Designing a Minibinder for YrdB

How does a small helical protein grip a surface that is both oily and charged? This site on YrdB, an uncharacterized protein from Escherichia coli, sets a tryptophan among acidic side chains, beside a loop with backbone groups available for hydrogen bonding. A partner has to cover the ring while compensating the polar groups for the water they lose. All the structures and binding effects here are computed, and none is measured in a laboratory.

The target sequence: MNQAIQFPDREEWDENKKCVCFPALVNGMQLTCAISGESLAYRFTGDTPEQWLASFRQHRWDLEEEAENLIQEQSEDDQGWVWLP

The starting binder: GREEFQRILLKQAARVRRSVAGMGVEQARAFISYRLDQFIRRLRELATPGEREDARVIAALARVIYGEIRRAVDARQ

This is the structural model for those sequences.
């Protein structure tokens, strides 16, 4: 089934969860997608939230594609968040 | 560079084609416009100063490709 998935141009660092969060709009409903600072450091290096946000922005098309695939697989956690590995 | 921007464009266009297949014509038109505008904005933000001409060429190609998707949607009526 085709889903209308859109990713607004918003991202932020979540200090409590230690991740970069970004929204997905799925058929009019908002989901939260996230990738941890640790994962961003492993994939793209970087030591600070500012550097991890920059890495997200640089690679956002590929990261959003991963998030879209996970959404289509219904891989939300118990809080409704979609976590990239 | 231009090759990477083109790769991204082609993948994004394929995703748009798949998405609009399940939409009504008016929803599809709006979706296409939004995705093209977003692609061009993000391309401009990603391109370094040395990549400005590449970004311009790929933006022009994006308008052609998304226009083709729009015309296919319009032809469904």
């Amino acid at each position: 089934m085709n889903q209308a998935i859109q990713f607004p141009d918003r991202e932020e660092w979540d200090e409590n969860k230690k991740c970069v969060c970004f929204p997905a709009l799925v058929n009019g409903m908002q989901l939260t997608c996230a990738i941890s600072g640790e994962s961003l450091a492993y994939r793209f290096t970087g030591d600070t939230p500012e550097q991890w946000l920059a890495s997200f922005r640089q690679h956002r098309w590929d990261l959003e594609e991963e998030a879209e695939n996970l959404i289509q697989e219904q891989s939300e956690d118990d809080q409704g968040w979609v976590w990239l590995p | 560079g231009r090759e990477e921007f083109q790769r991204i464009l082609l993948k994004q266009a394929a995703r748009v084609r798949r998405s609009v297949a399940g939409m009504g014509v008016e929803q599809a038109r709006a979706f296409i416009s939004y995705r093209l505008d977003q692609f061009i904005r993000r391309l401009r933000e990603l391109a370094t100063p040395g990549e400005r001409e590449d970004a311009r060429v790929i933006a022009a190609l994006a308008r052609v490709i998304y226009g083709e998707i729009r015309r296919a949607v319009d032809a469904r009526q």

Each candidate makes one mutation in the running best binder, and only improvements are carried forward.

Q: Leu43, in the binder's second helix, grazes the target's Trp61. How does lysine in place of Leu43 alter the interaction?

A: The predicted interaction is slightly diminished. Lysine also grazes the ring, but binder Leu46 loses its packing there, which may outweigh new contacts with target Asp9.

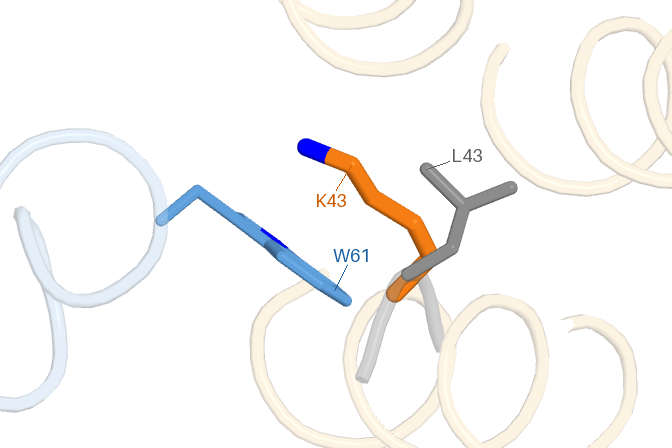
Lysine (orange) in place of Leu43 (gray), with the target's Trp61 (blue). In every panel, a dashed line is a polar contact in that particular model; the text follows the consensus of the predictions, so the two can differ.

Q: Gln27, in the second helix, brushes the target's Ala4. Does tryptophan in place of Gln27 raise binding?

A: It doesn't; predicted binding is flat. The large ring finds no lasting contact, so its bulk probably goes unused.

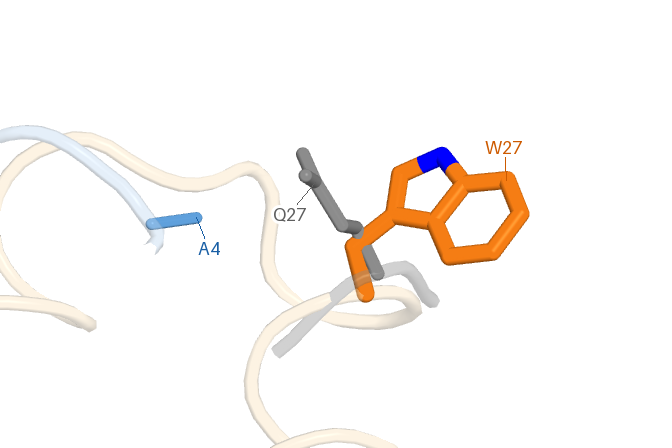
Tryptophan in place of Gln27, with target Ala4.

Q: Lys11, in the first helix, forms a salt bridge with the target's Glu65. Say we put methionine in place of Lys11: gain, loss, or no real change?

A: No real change is predicted. Methionine lies against target Trp61 and Glu65, and this packing may compensate for the lost bridge.

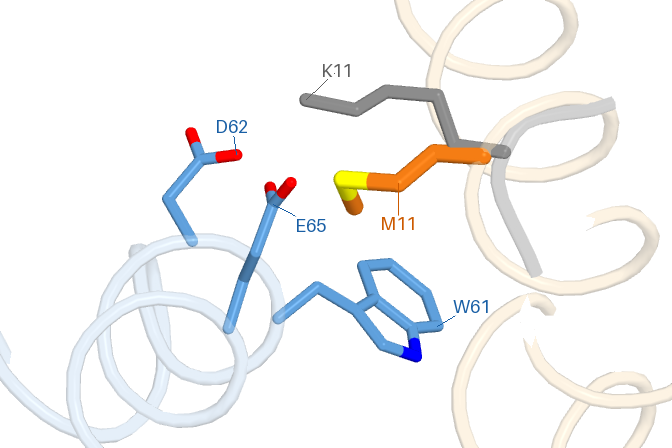
Methionine in place of Lys11, with target Trp61, Asp62 and Glu65.

Q: Tyr34, in the second helix, rests against the target's Gln6. Would a binder with phenylalanine in place of Tyr34 bind any differently?

A: No, essentially no differently, as modelled. The packing remains, suggesting that the hydroxyl is dispensable.

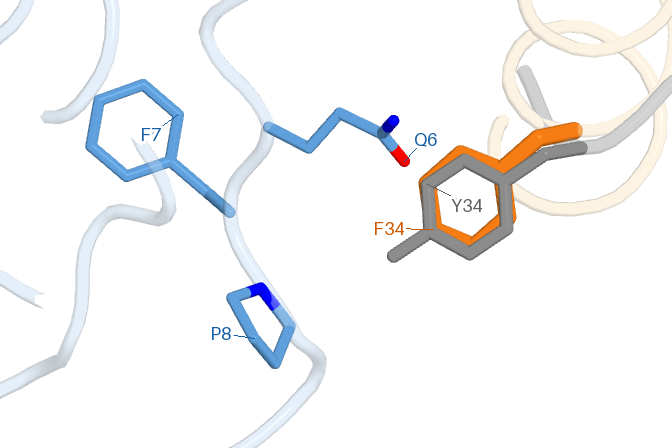
Phenylalanine in place of Tyr34, with target Gln6, Phe7 and Pro8.

Q: Gly24 sits in a binder loop, without regular target contact. What does serine in place of Gly24 do to the interaction?

A: It leaves the computed interaction about the same. Serine finds no partner either, and the contacts gained and lost elsewhere may cancel.

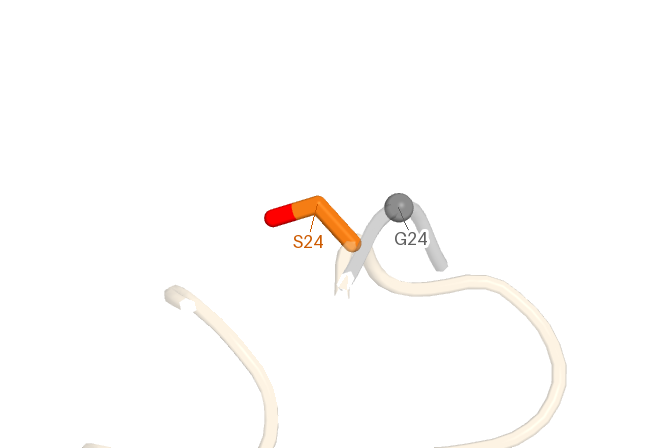
Serine in place of Gly24, with no target residue near enough to draw.

Q: Phe5, in the first helix, has no consistent contact with the target. Does tryptophan in place of Phe5 raise binding?

A: It does in the prediction, and this candidate becomes the running best. The larger ring just reaches target Trp61 and may help shelter it, though so light a touch is an incomplete explanation.

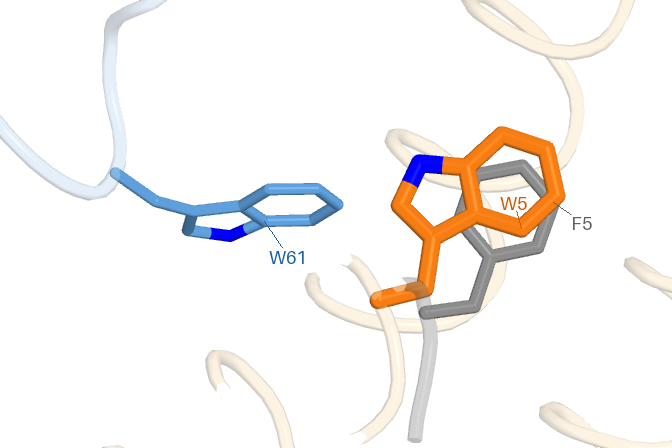
Tryptophan in place of Phe5, with target Trp61.

Q: Ala21, in the first helix, lightly touches the target's Asn2. With leucine in place of Ala21, is there a gain, a loss, or no real change?

A: No real change in modelled binding. Leucine still only skims that polar residue, which likely offers it little to pack against.

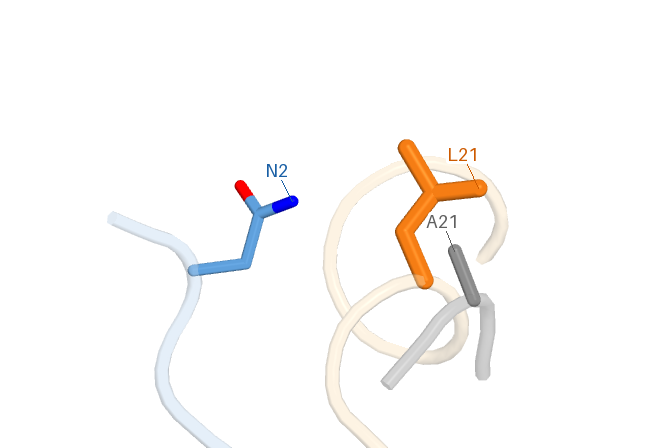
Leucine in place of Ala21, with target Asn2.

Q: Return to the binder's Lys11, paired with target Glu65. Would arginine in place of Lys11 make it bind differently?

A: Yes, more strongly by prediction, and Arg11 joins Trp5 in the running best. The salt bridge persists, and arginine's broad, flat charged group may meet the carboxylate with better geometry.

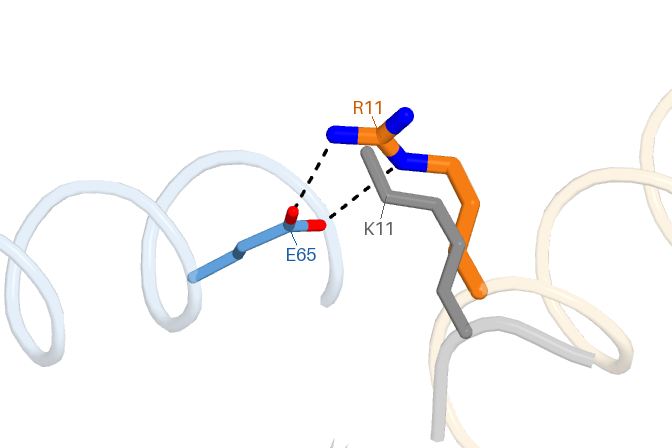
Arginine in place of Lys11, with target Glu65.

Q: Gln38, in the second helix, hydrogen bonds to the backbone of the target's Phe7. How does lysine in place of Gln38 alter the interaction?

A: The predicted interaction is greatly diminished. Lysine keeps that bond and adds salt bridges to target Asp9 and Glu64. But binder Arg42 loses its own bond to the same backbone, and binder Arg7 and Gln12 lose contacts too. Perhaps lysine competes for the partners of Arg42, disturbing more than it adds.

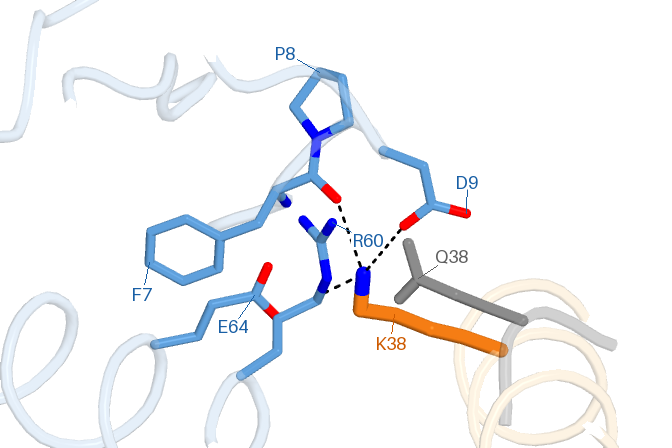
Lysine in place of Gln38, with target Phe7, Asp9 and Glu64.

Q: Ala59, in the third helix, makes no sustained target contact. Does glutamate in place of Ala59 raise binding?

A: It does, slightly, as computed, and Glu59 enters the running best. It has no steady partner on the target either, so contacts do not explain the gain.

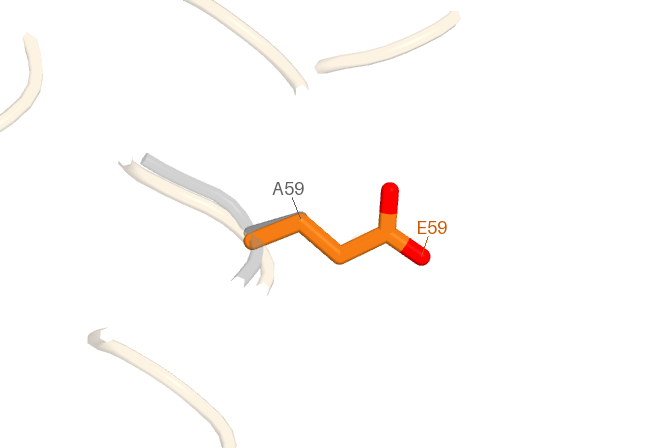
Glutamate in place of Ala59, with no target residue near enough to draw.

Q: The binder's Gln38 still bonds to the backbone of target Phe7. Say we put leucine in place of Gln38: gain, loss, or no real change?

A: A large predicted loss. The binder can no longer be placed reliably on the target. Leucine's side chain cannot hydrogen bond, and together with the lysine result, this suggests the position suits a neutral polar group.

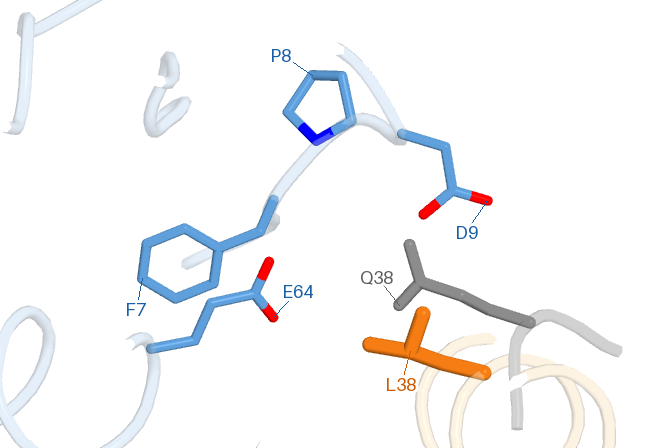
Leucine in place of Gln38, with target Phe7, Asp9 and Glu64.

Q: The binder's Trp5 just reaches target Trp61. With phenylalanine in place of Trp5, would it bind differently from the running best?

A: Yes, more weakly in the model, so Trp5 stays. The light touch disappears, as does the bridge from binder Arg7 to target Asp62. Tryptophan may help seat the first helix.

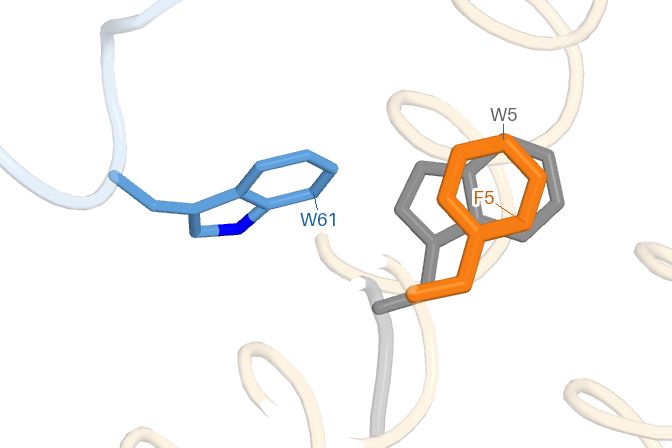
Phenylalanine in place of Trp5, with target Trp61.

Q: Ile8, in the first helix, presses against the target's Trp61. What does methionine in place of Ile8 do to the interaction?

A: It sharply diminishes the computed interaction. Methionine still meets the ring, but binder Arg7, Gln12 and Met23 lose their contacts with target Asp62, Trp61 and Ala4, respectively. The stiffer, branched isoleucine may set a fit that these others depend on.

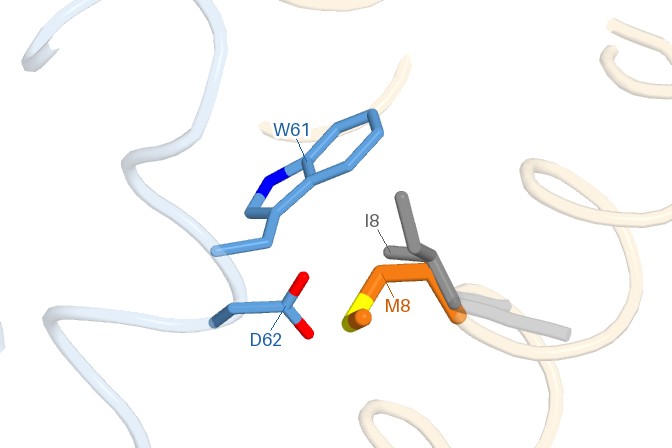
Methionine in place of Ile8, with target Trp61 and Asp62.

Q: Arg41, in the second helix, forms a salt bridge with the target's Asp9. Does histidine in place of Arg41 raise binding?

A: It doesn't; expected binding is level. Histidine hardly reaches the aspartate, but binder Arg42 also pairs with it, which may make this bridge expendable.

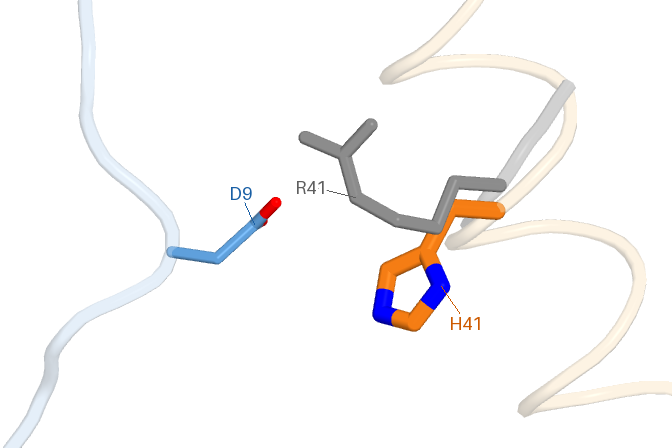
Histidine in place of Arg41, with target Asp9.

Q: The binder's Gln27 makes glancing contact with target Ala4. Suppose we put glutamate in place of Gln27: gain, loss, or no real change?

A: A slight predicted loss. The contact fades, but it did so harmlessly with tryptophan, so the likelier cause is added negative charge near an acidic target.

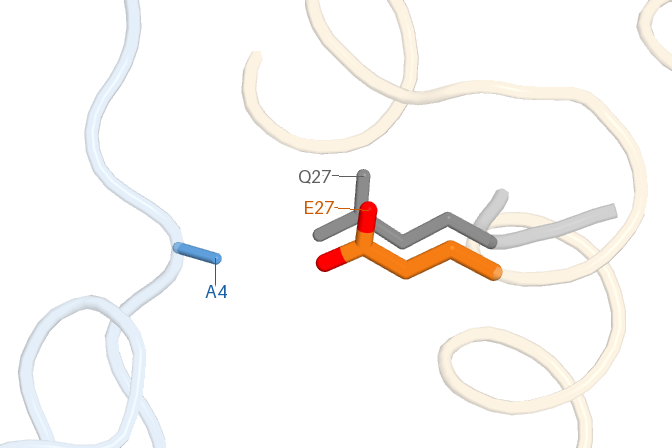
Glutamate in place of Gln27, with target Ala4.

Q: Arg42, in the second helix, bonds to the target's Phe7 backbone, pairs with its Asp9 and Glu64, and lies against its Trp61 and like-charged Arg60. Would a binder with tyrosine in place of Arg42 bind differently?

A: Yes, far more weakly by prediction. No trustworthy bound arrangement emerges. Tyrosine removes a possible repulsion, but presumably cannot replace arginine's combination of charge, reach and hydrogen bonding.

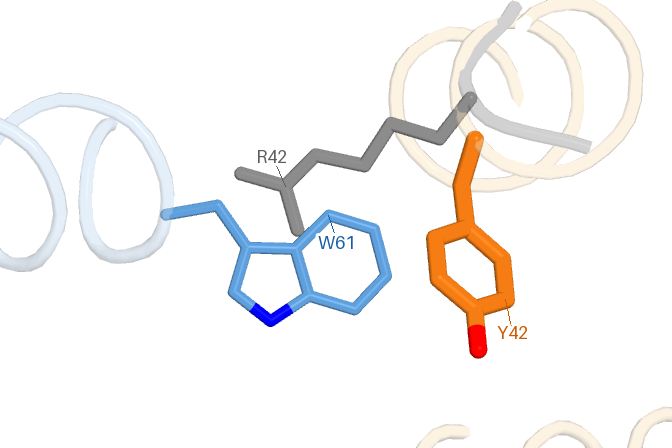
Tyrosine in place of Arg42, with target Trp61 and the old binder laid onto the new pose.

The overall best design carries Trp5, Arg11 and Glu59. It is predicted to bind far better than the start, with a confidently modelled interface.

Its sequence: GREEWQRILLRQAARVRRSVAGMGVEQARAFISYRLDQFIRRLRELATPGEREDARVIEALARVIYGEIRRAVDARQ

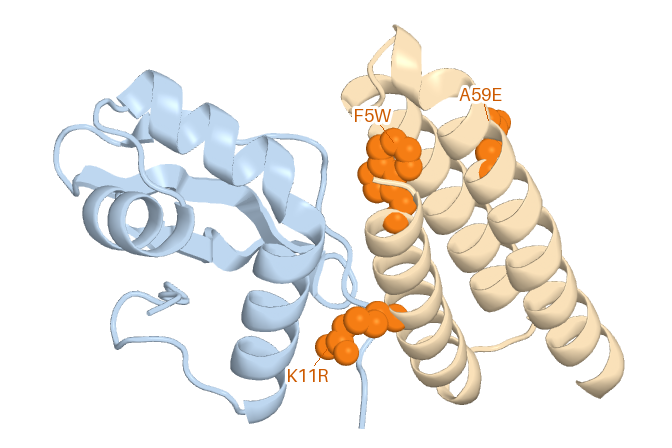
The final complex, with the target pale blue, the binder pale orange and the changed side chains as orange spheres.

So what does YrdB want from a binder? The predictions favor a close fit around its Trp61, supplied by the binder's Ile8, Gln12, Phe39, Arg42 and Leu46. Shape appears to count, with isoleucine preferred to methionine at binder position 8 and tryptophan to phenylalanine at 5. Along the target's loop, they favor neutral glutamine at binder position 38 and arginine at 42, both bonding to backbone, while aromatic rings at 31 and 34 cover target Gln6.

They also favor positive side chains facing the acidic helix, where binder Arg7, Arg11 and Arg15 meet target Asp62, Glu65 and Glu68, though of these only position 11 is varied here. They mildly disfavor lysine at binder position 43 and glutamate at 27. Above all, they favor leaving the binder's Ile8, Gln38 and Arg42 undisturbed, even when a replacement offers extra salt bridges.